# Fitting a minibinder to an ascorbate-specific PTS EIIA component

The site posed a problem of mixed chemistry: a binder had to cover exposed aliphatic and aromatic side chains while accommodating the polar and charged groups among them. The target was the ascorbate-specific PTS system EIIA component from Leptotrichiaceae, and the binder was a helical protein of 71 residues. All structures and binding effects here were computed, and none should be taken as an experimental result.

Target sequence: MLKEIIREKNYAFYTSASSWEDALRKSCQALVDNKVVSDKYSEEVIECIKKYGPYIVIEPGIAMPHSTEQGENVYNTKISFTKFEEPVKFDDENEATLFFTLASKDKEVHIENIQKLMEVLLNDELKEELFKINNIEDLKKLSEKYDI

Starting binder: QLKERLKKLSKKTKDEKELKQLIVEILREELEKLSDSDDDDDDNPIKYHKLAKIFLKTYKEVKEAMKKRKQ

Predicted structure:
Amino acid sequence: MLKEIIREKNYAFYTSASSWEDALRKSCQALVDNKVVSDKYSEEVIECIKKYGPYIVIEPGIAMPHSTEQGENVYNTKISFTKFEEPVKFDDENEATLFFTLASKDKEVHIENIQKLMEVLLNDELKEELFKINNIEDLKKLSEKYDI
Amino acid sequence: QLKERLKKLSKKTKDEKELKQLIVEILREELEKLSDSDDDDDDNPIKYHKLAKIFLKTYKEVKEAMKKRKQ
């Protein structure tokens, strides 16, 4: 998973976001730049959060942004990684610094991406180290250390 | 039910690496079931997030229980 994110440059690092909406736009930007999704994809995710609440926060500090609308805005199936040094708050109970954004066009590959993400999040040592990185060189070191 | 499958598995496995391998297989099966479902209810748009939350929480509980049994 991390090797693919690094190779394809589906990553970004920020100090902060001005709002959780801004964080979602920033979290989708690498996928926009790499023509995986349109520039409308983040707005779809934002609308889903407004409708269902911050469902994308799957564990303390970790979000998995994904639009559930079947989309002319999605061109490929990929996952991206975005890190904010300052916590992004959705409400009093939900915040995140690690954002794993999912774009889905192929269901089988999408399931594989979710499975790979869960494998990363099952590794407590890797997960704790992910919270500490602030740049692409740190991410590369973790990818090499864990061979993932 | 995912919780029951994971708890049964933890009783049969002795180490964390074996547990992780078997749990990933169970996760794959549950994800495939969600993908094959033709349910169009209001919960369908967030079904993967719900599974991920339950999976991560249950795995943490199972791993903690396994550590206590070794003490």

Binder helix 2 lay along the target helix bearing Ile111, Ile114, Gln115, Met118 and Leu122. Binder helix 3 ran from the target's Tyr52, past loop residues Tyr55, Ile58, Met64 and His66, to its Asp124. Each trial made substitutions in the binder and was compared with the template, the best design up to that point.

## The two contact helices and their connecting loop

In trial 1, Val24Leu, Asp42Glu, Pro45Ala and His49Asn, placed in the starting design, shifted predicted binding favorably. Leu24 reached the target's Met118 and Leu122, which valine had not, plausibly burying more nonpolar surface. Glu42 gained a backbone hydrogen bond with target Thr68, and Ala45 traded target Tyr52 for His66. Asn49 packed less widely than histidine but kept the hydrogen bond to the target's Met64 backbone. No single substitution could be credited, and all four entered the template.

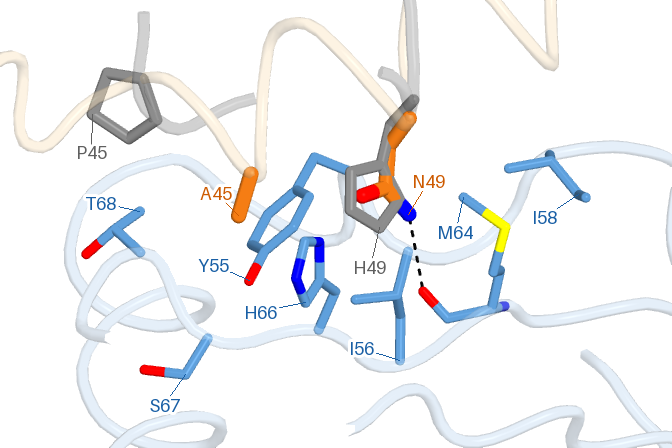
His49Asn and Pro45Ala near target Tyr55, Met64, His66 and Thr68, with old side chains gray, new ones orange and target residues blue. Here and below, any dashes link polar atoms that lie close in one sampled model; a bond that most other predictions lack is treated as absent in the text.

Engineered into the template in trial 2, Leu24Val, Leu31Glu and Lys63His loosened predicted binding greatly. No reliable bound arrangement emerged. Leu31 had lain against the target's Ile111 and Ile114, where a carboxylate would be costly to bury, and Lys63 had formed a salt bridge with target Asp124. Valine at 24 had been workable in the starting design, making the other two likelier culprits.

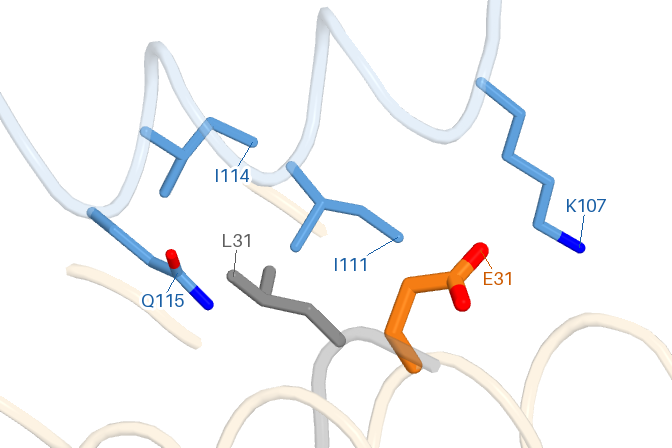
Leu31Glu beside target Ile111, Ile114 and Gln115.

With Asp38Gly and Asp39Leu, in trial 3, predicted affinity was essentially unaltered. Neither loop position held a steady contact with the target before or after, and the template stayed as it was.

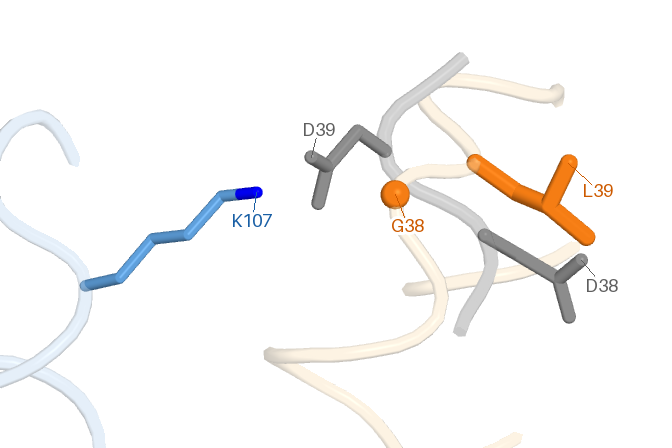
Asp38Gly and Asp39Leu, with target Lys107.

## Helix 3 and the target's loops

For Tyr48Val and Asn49Phe, in trial 4, the computed change in binding was a decrease. Tyr48 had covered the target's His66, His110 and Ile114, whereas valine only grazed Ile114. Phe49 added packing on target Ile56 and His66 but could not hydrogen-bond to the Met64 backbone. Either loss may have outweighed the new contacts.

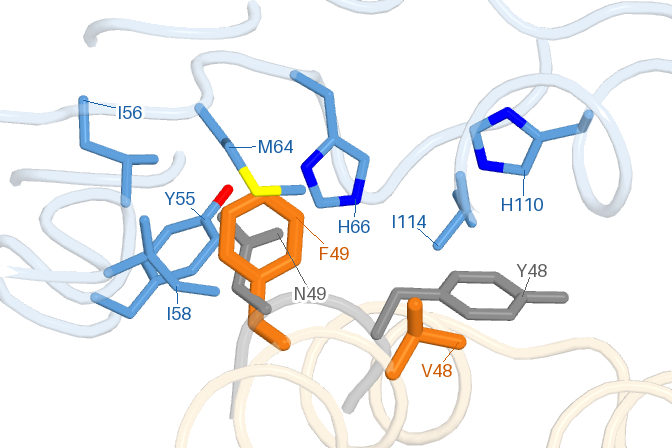
Asn49Phe and Tyr48Val among target Tyr55, Met64, His66, His110 and Ile114.

Trial 5 placed Asn49Thr, Ala52Pro and Tyr59Ile in the template, and predicted binding shifted very unfavorably. The binder settled in a different position. Thr49 lost the bond to target Met64, Pro52 moved from target Met118 to Tyr55, Ile58 and His66, and Ile59 touched target Met118 and Leu121 as well as Leu122. Proline lacks the amide hydrogen a helix needs, so it may have distorted helix 3.

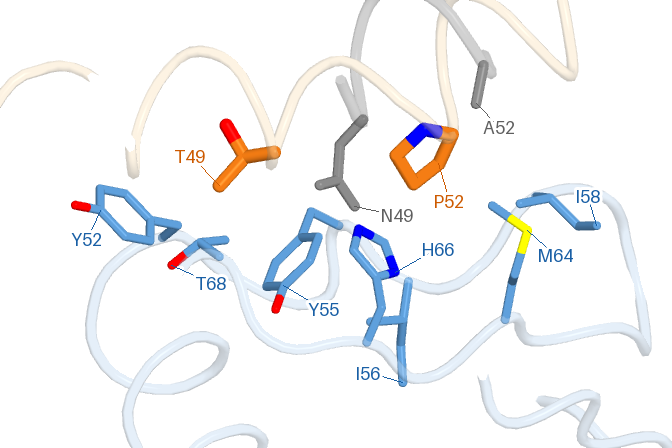
Asn49Thr and Ala52Pro near target Tyr52, Tyr55, Ile58 and His66, with the old binder laid onto the new pose.

## Outer positions and the nonpolar patch

Introduced in trial 6, Lys7Ala and Glu25Ala roughly preserved predicted binding. These positions, in helices 1 and 2, had no lasting contact with the target in either form. Neither substitution was kept.

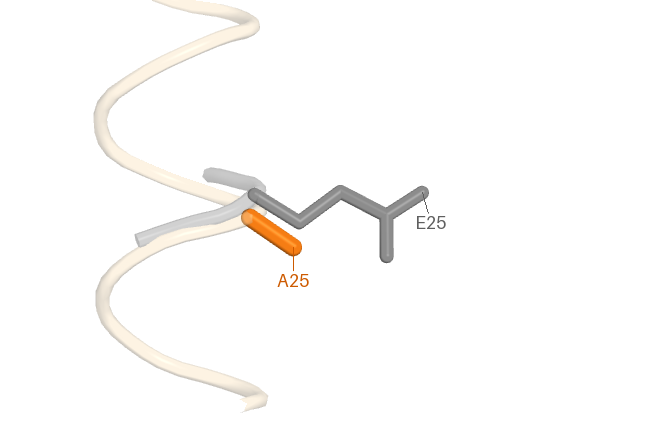
Glu25Ala, with no target residue close enough to draw.

In trial 7, Leu24Val, Leu31Asp and Ala52Tyr severely compromised predicted affinity. The complex could not be modelled with confidence. As in trial 2, an acid replaced the leucine facing target Ile111 and Ile114. Tyrosine may also have been too large for the space alanine had occupied against target Met118.

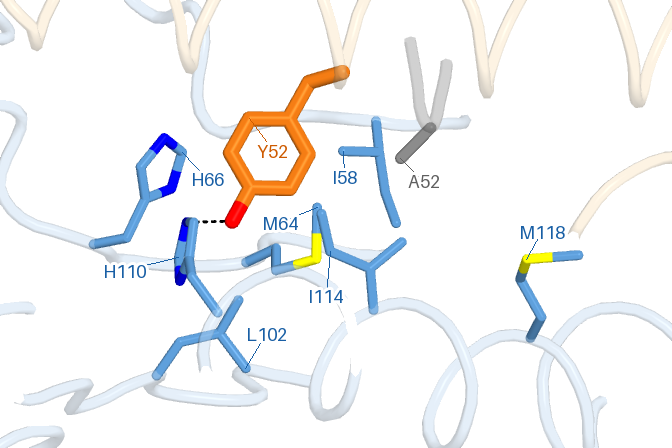
Ala52Tyr among target Ile58, Met64, Ile114 and Met118.

Trial 8 combined Leu31Met, Tyr48Phe and Leu56Met, and computed binding decreased. Met31 kept both target isoleucines and added Gln115, but Phe48 lost target His66, and Met56 gave up target Ile58 and Glu59 while gaining Leu122. Conserving hydrophobicity was apparently insufficient, perhaps because the original shapes better reached the target's loops.

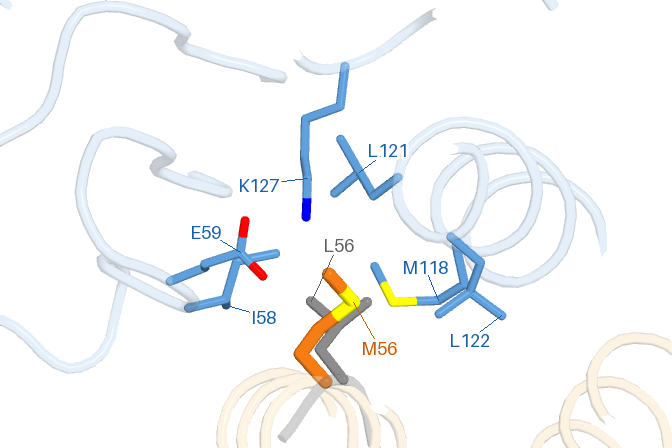
Leu56Met between target Ile58, Glu59, Met118 and Leu122.

Placed in the template in trial 9, Leu27Ala, Ala52Gly and Lys63Met moved predicted binding unfavorably. Ala27 no longer reached target Gln115 or Met118, Gly52 only brushed Met118, and Met63 forfeited the salt bridge to target Asp124. Each removed something, so the cost could not be apportioned.

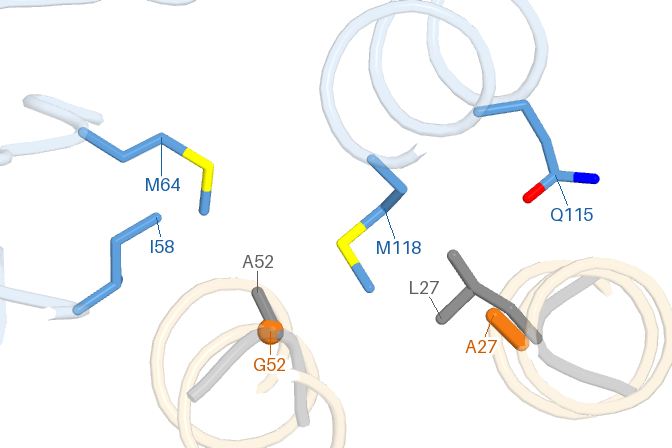
Leu27Ala and Ala52Gly near target Ile58, Gln115 and Met118.

Built into the template in trial 10, Glu42Met and Leu56Gln loosened modelled binding. Met42 exchanged the hydrogen bond with target Thr68 for packing on target Cys48. Gln56 retained target Met118 and Leu121 but, like methionine before it, lost Ile58 and Glu59. This again suggested that leucine helped by spanning the target's loop and helix.

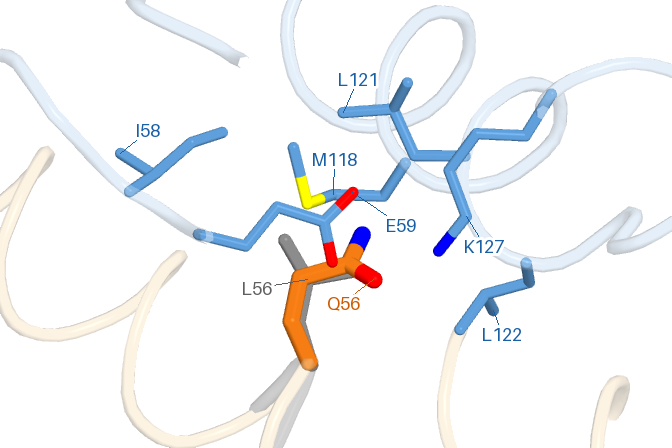
Leu56Gln near target Ile58, Glu59, Met118 and Leu121.

## Along the target's Ile111 to Leu122 helix

With Arg28Trp and Lys47Gln, in trial 11, predicted affinity improved. Arg28 had only skimmed the target helix, while tryptophan packed on its Ile111, Glu112 and Gln115. The binder's Ser35 and Tyr48 also picked up Ile111. Position 47 had no steady contact either way, so the broad indole ring was the likelier cause, though it was not tested alone. Both substitutions joined the template.

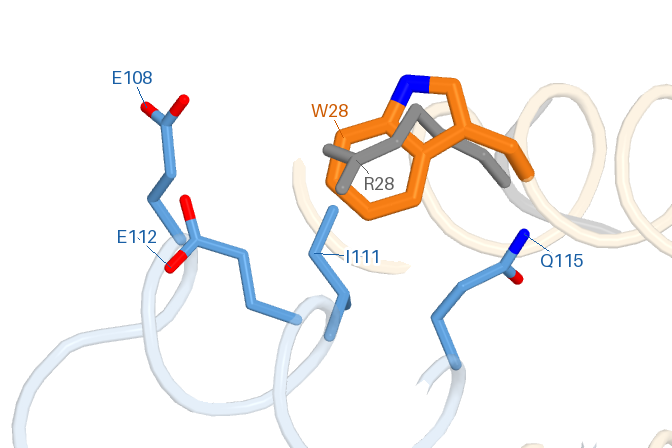
Arg28Trp beside target Glu108, Ile111, Glu112 and Gln115.

For Leu24Glu, Leu56Asn and Tyr59Thr, in trial 12, the predicted change was a large decrease in binding. No dependable placement was found. The original residues had together covered the target's Met118, Leu121 and Leu122, and polar replacements presumably suited that greasy surface poorly. Glu24 might also have been repelled by target Glu119.

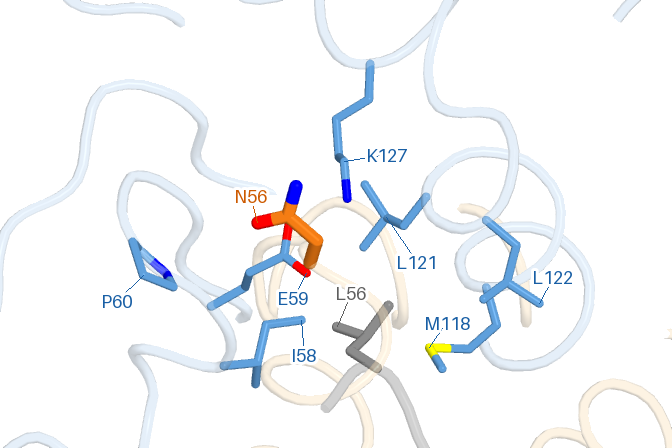
Leu56Asn near target Ile58, Met118 and Leu121, with the variant laid onto the earlier design's pose.

Trial 13 put Glu32Leu, Tyr48Asn and Tyr59Met into the template, shifting predicted binding very unfavorably. Leu32 packed on target Ile111, which glutamate had only grazed, and Met59 kept target Leu122. Asn48 hydrogen-bonded to target His110 and still touched Ile114 but lost Ile111, while the binder's Leu24 slipped off Leu122. Losing the ring at 48 may have mattered, although the contacts hardly explained so large a drop.

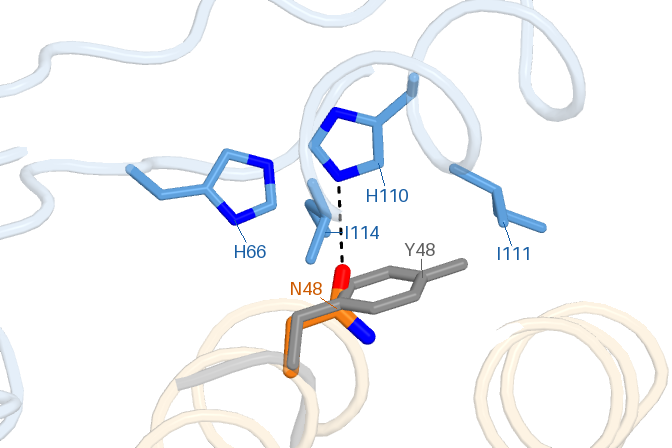
Tyr48Asn among target His66, His110, Ile111 and Ile114.

Engineered into the template in trial 14, Ser35Glu and Phe55Val weakened predicted binding. Serine had rested on target Ile111. Glutamate added packing on target Lys107 and Glu108 and a hydrogen bond to the Glu108 backbone, but brought two negative charges together, which may have offset those gains. Val55 exchanged a marginal contact with target Met118 for packing on Leu122.

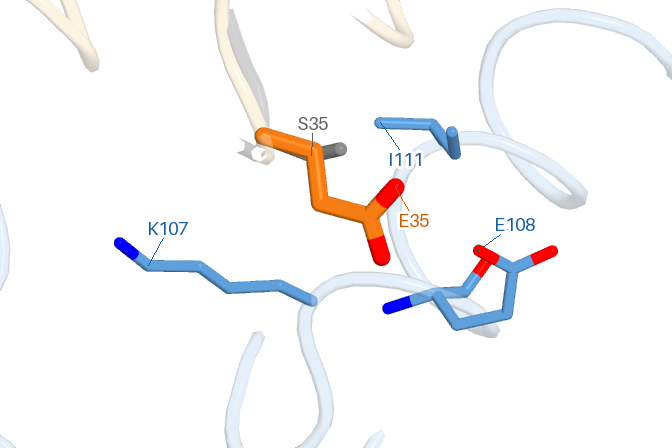
Ser35Glu beside target Lys107, Glu108 and Ile111.

In trial 15, Glu32Ile, Tyr48Met, Ala52Leu and Lys53Glu left predicted affinity about the same. Met48 held only target His110, but Leu52 extended from target Ile58 to Met64 and Ile114, possibly filling in for the missing ring. Position 32 still just grazed target Ile111, and position 53 packed on target Ile58 with either charge. None was retained.

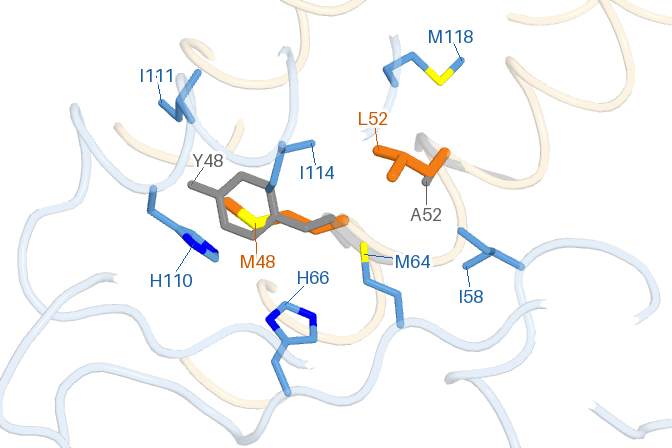
Tyr48Met and Ala52Leu among target Ile58, Met64, His110 and Ile114.

For Leu27Phe, Asp39Leu and Ile46Val, in trial 16, computed binding increased. Leu27 had been touching only target Met118, and phenylalanine added Ile114 and Gln115. Val46 kept target Tyr52 and Tyr55 while releasing Thr68, and Leu39 remained out of contact. The binder's Ile23 also gained target Leu122. Fuller packing at 27 was a plausible but unisolated cause, and all three were carried into the template.

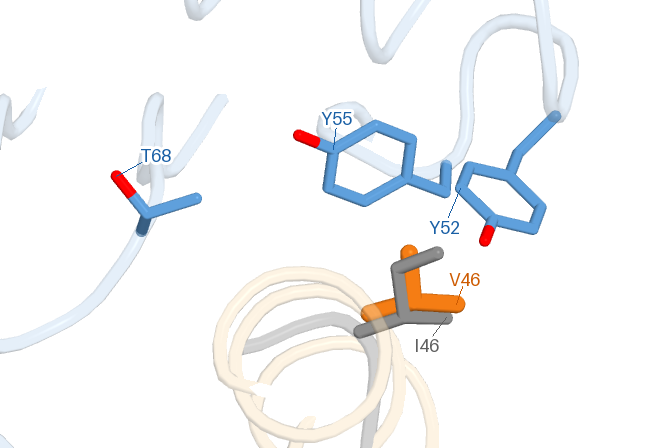
Ile46Val beside target Tyr52, Tyr55 and Thr68.

## The ends of helix 3

Glu25Ala and Tyr59Phe, placed in the template in trial 17, left predicted binding about where it was. Position 25 again made no steady contact. Phe59 still packed on target Leu122 but lost tyrosine's hydrogen bond to that residue's backbone, suggesting that the hydroxyl contributed little. The template was unchanged.

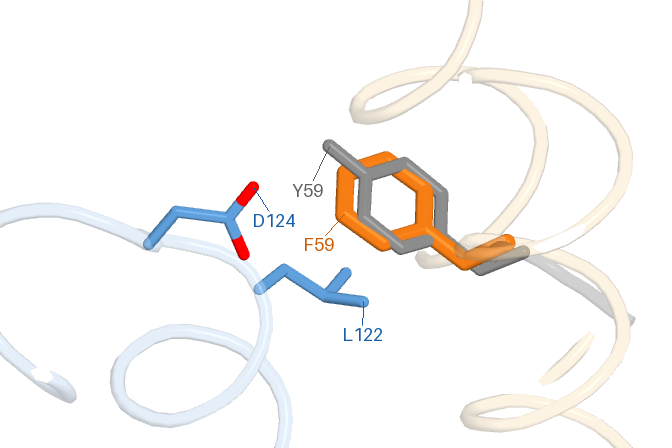
Tyr59Phe near target Leu122 and Asp124.

Introduced in trial 18, Asp41Gly, Leu51Ala and Lys63Arg loosened predicted binding. Gly41 gave up most of aspartate's packing on target Thr68 and Glu69, while Arg63 maintained the salt bridge with target Asp124. Position 51 had no steady target contact, but the binder's Ile23 lost target Leu122 and its Phe27 lost target Gln115. Trimming Leu51 may therefore have disturbed the binder's own helix packing.

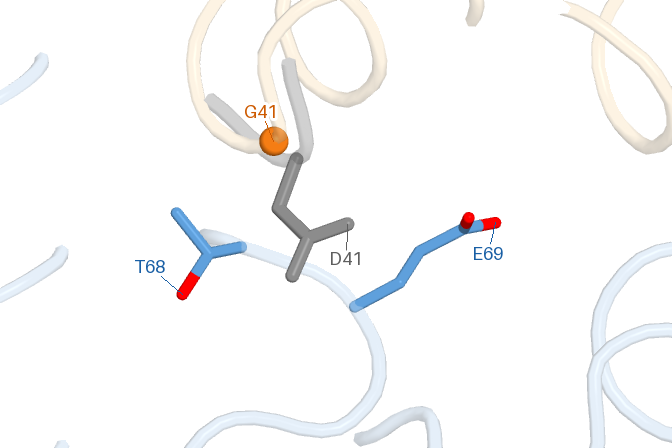
Asp41Gly beside target Thr68 and Glu69.

With Asp41Gly and Tyr59Phe, in trial 19, predicted affinity was essentially unaltered, and neither was kept. Gly41 lost contact with target Thr68 and Glu69, and Phe59 again kept its packing on target Leu122 without the hydrogen bond. The tolerance of glycine here pointed to Leu51Ala or Lys63Arg as the source of the previous decline.

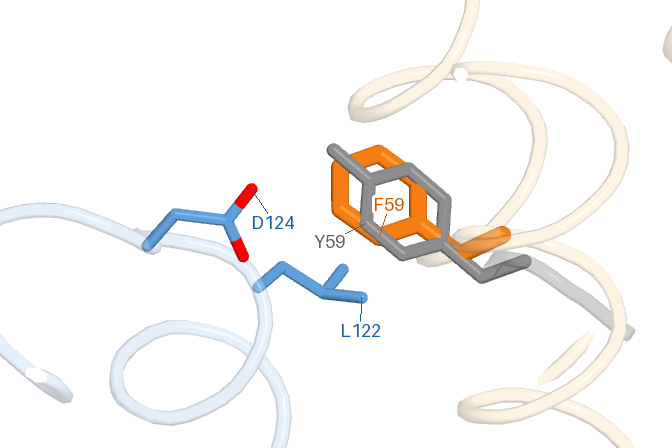
Tyr59Phe with target Leu122 and Asp124.

## What the target wants from a binder

The best design came from trial 16, with a confidently modelled interface and far better predicted binding than the start. It carried Val24Leu, Leu27Phe, Arg28Trp, Asp39Leu, Asp42Glu, Pro45Ala, Ile46Val, Lys47Gln and His49Asn.

Final binder: QLKERLKKLSKKTKDEKELKQLILEIFWEELEKLSDSDLDDEDNAVQYNKLAKIFLKTYKEVKEAMKKRKQ

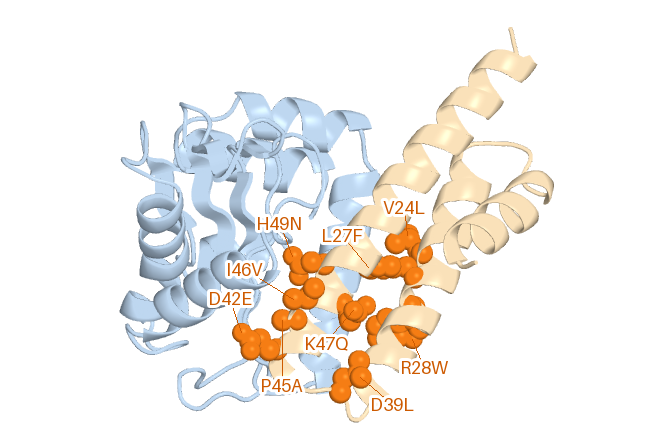
The whole final complex, with the target pale blue, the binder pale orange and side chains that differ from the start shown as orange spheres.

Because substitutions came in groups, the preferences at individual positions were inferences. The predictions favored broad nonpolar coverage of the target helix from Ile111 to Leu122, supplied by the binder's Leu24, Phe27, Trp28 and Leu31. On helix 3 they favored Tyr48 against target His110 and Ile114, Leu56 spanning target Ile58 and Met118, and an aromatic ring at 59 on target Leu122. The favored polar contacts were Asn49 to the target's Met64 backbone, Lys63 to its Asp124, and Glu42, which ended in a salt bridge with its Lys51.

The predictions disfavored designs with acids at binder positions 24, 31 or 35, polar residues at 56, or small side chains at 27 or 48. At 52, alanine served and leucine was tolerated alongside Met48, while proline, glycine and tyrosine appeared only in designs predicted to bind more weakly.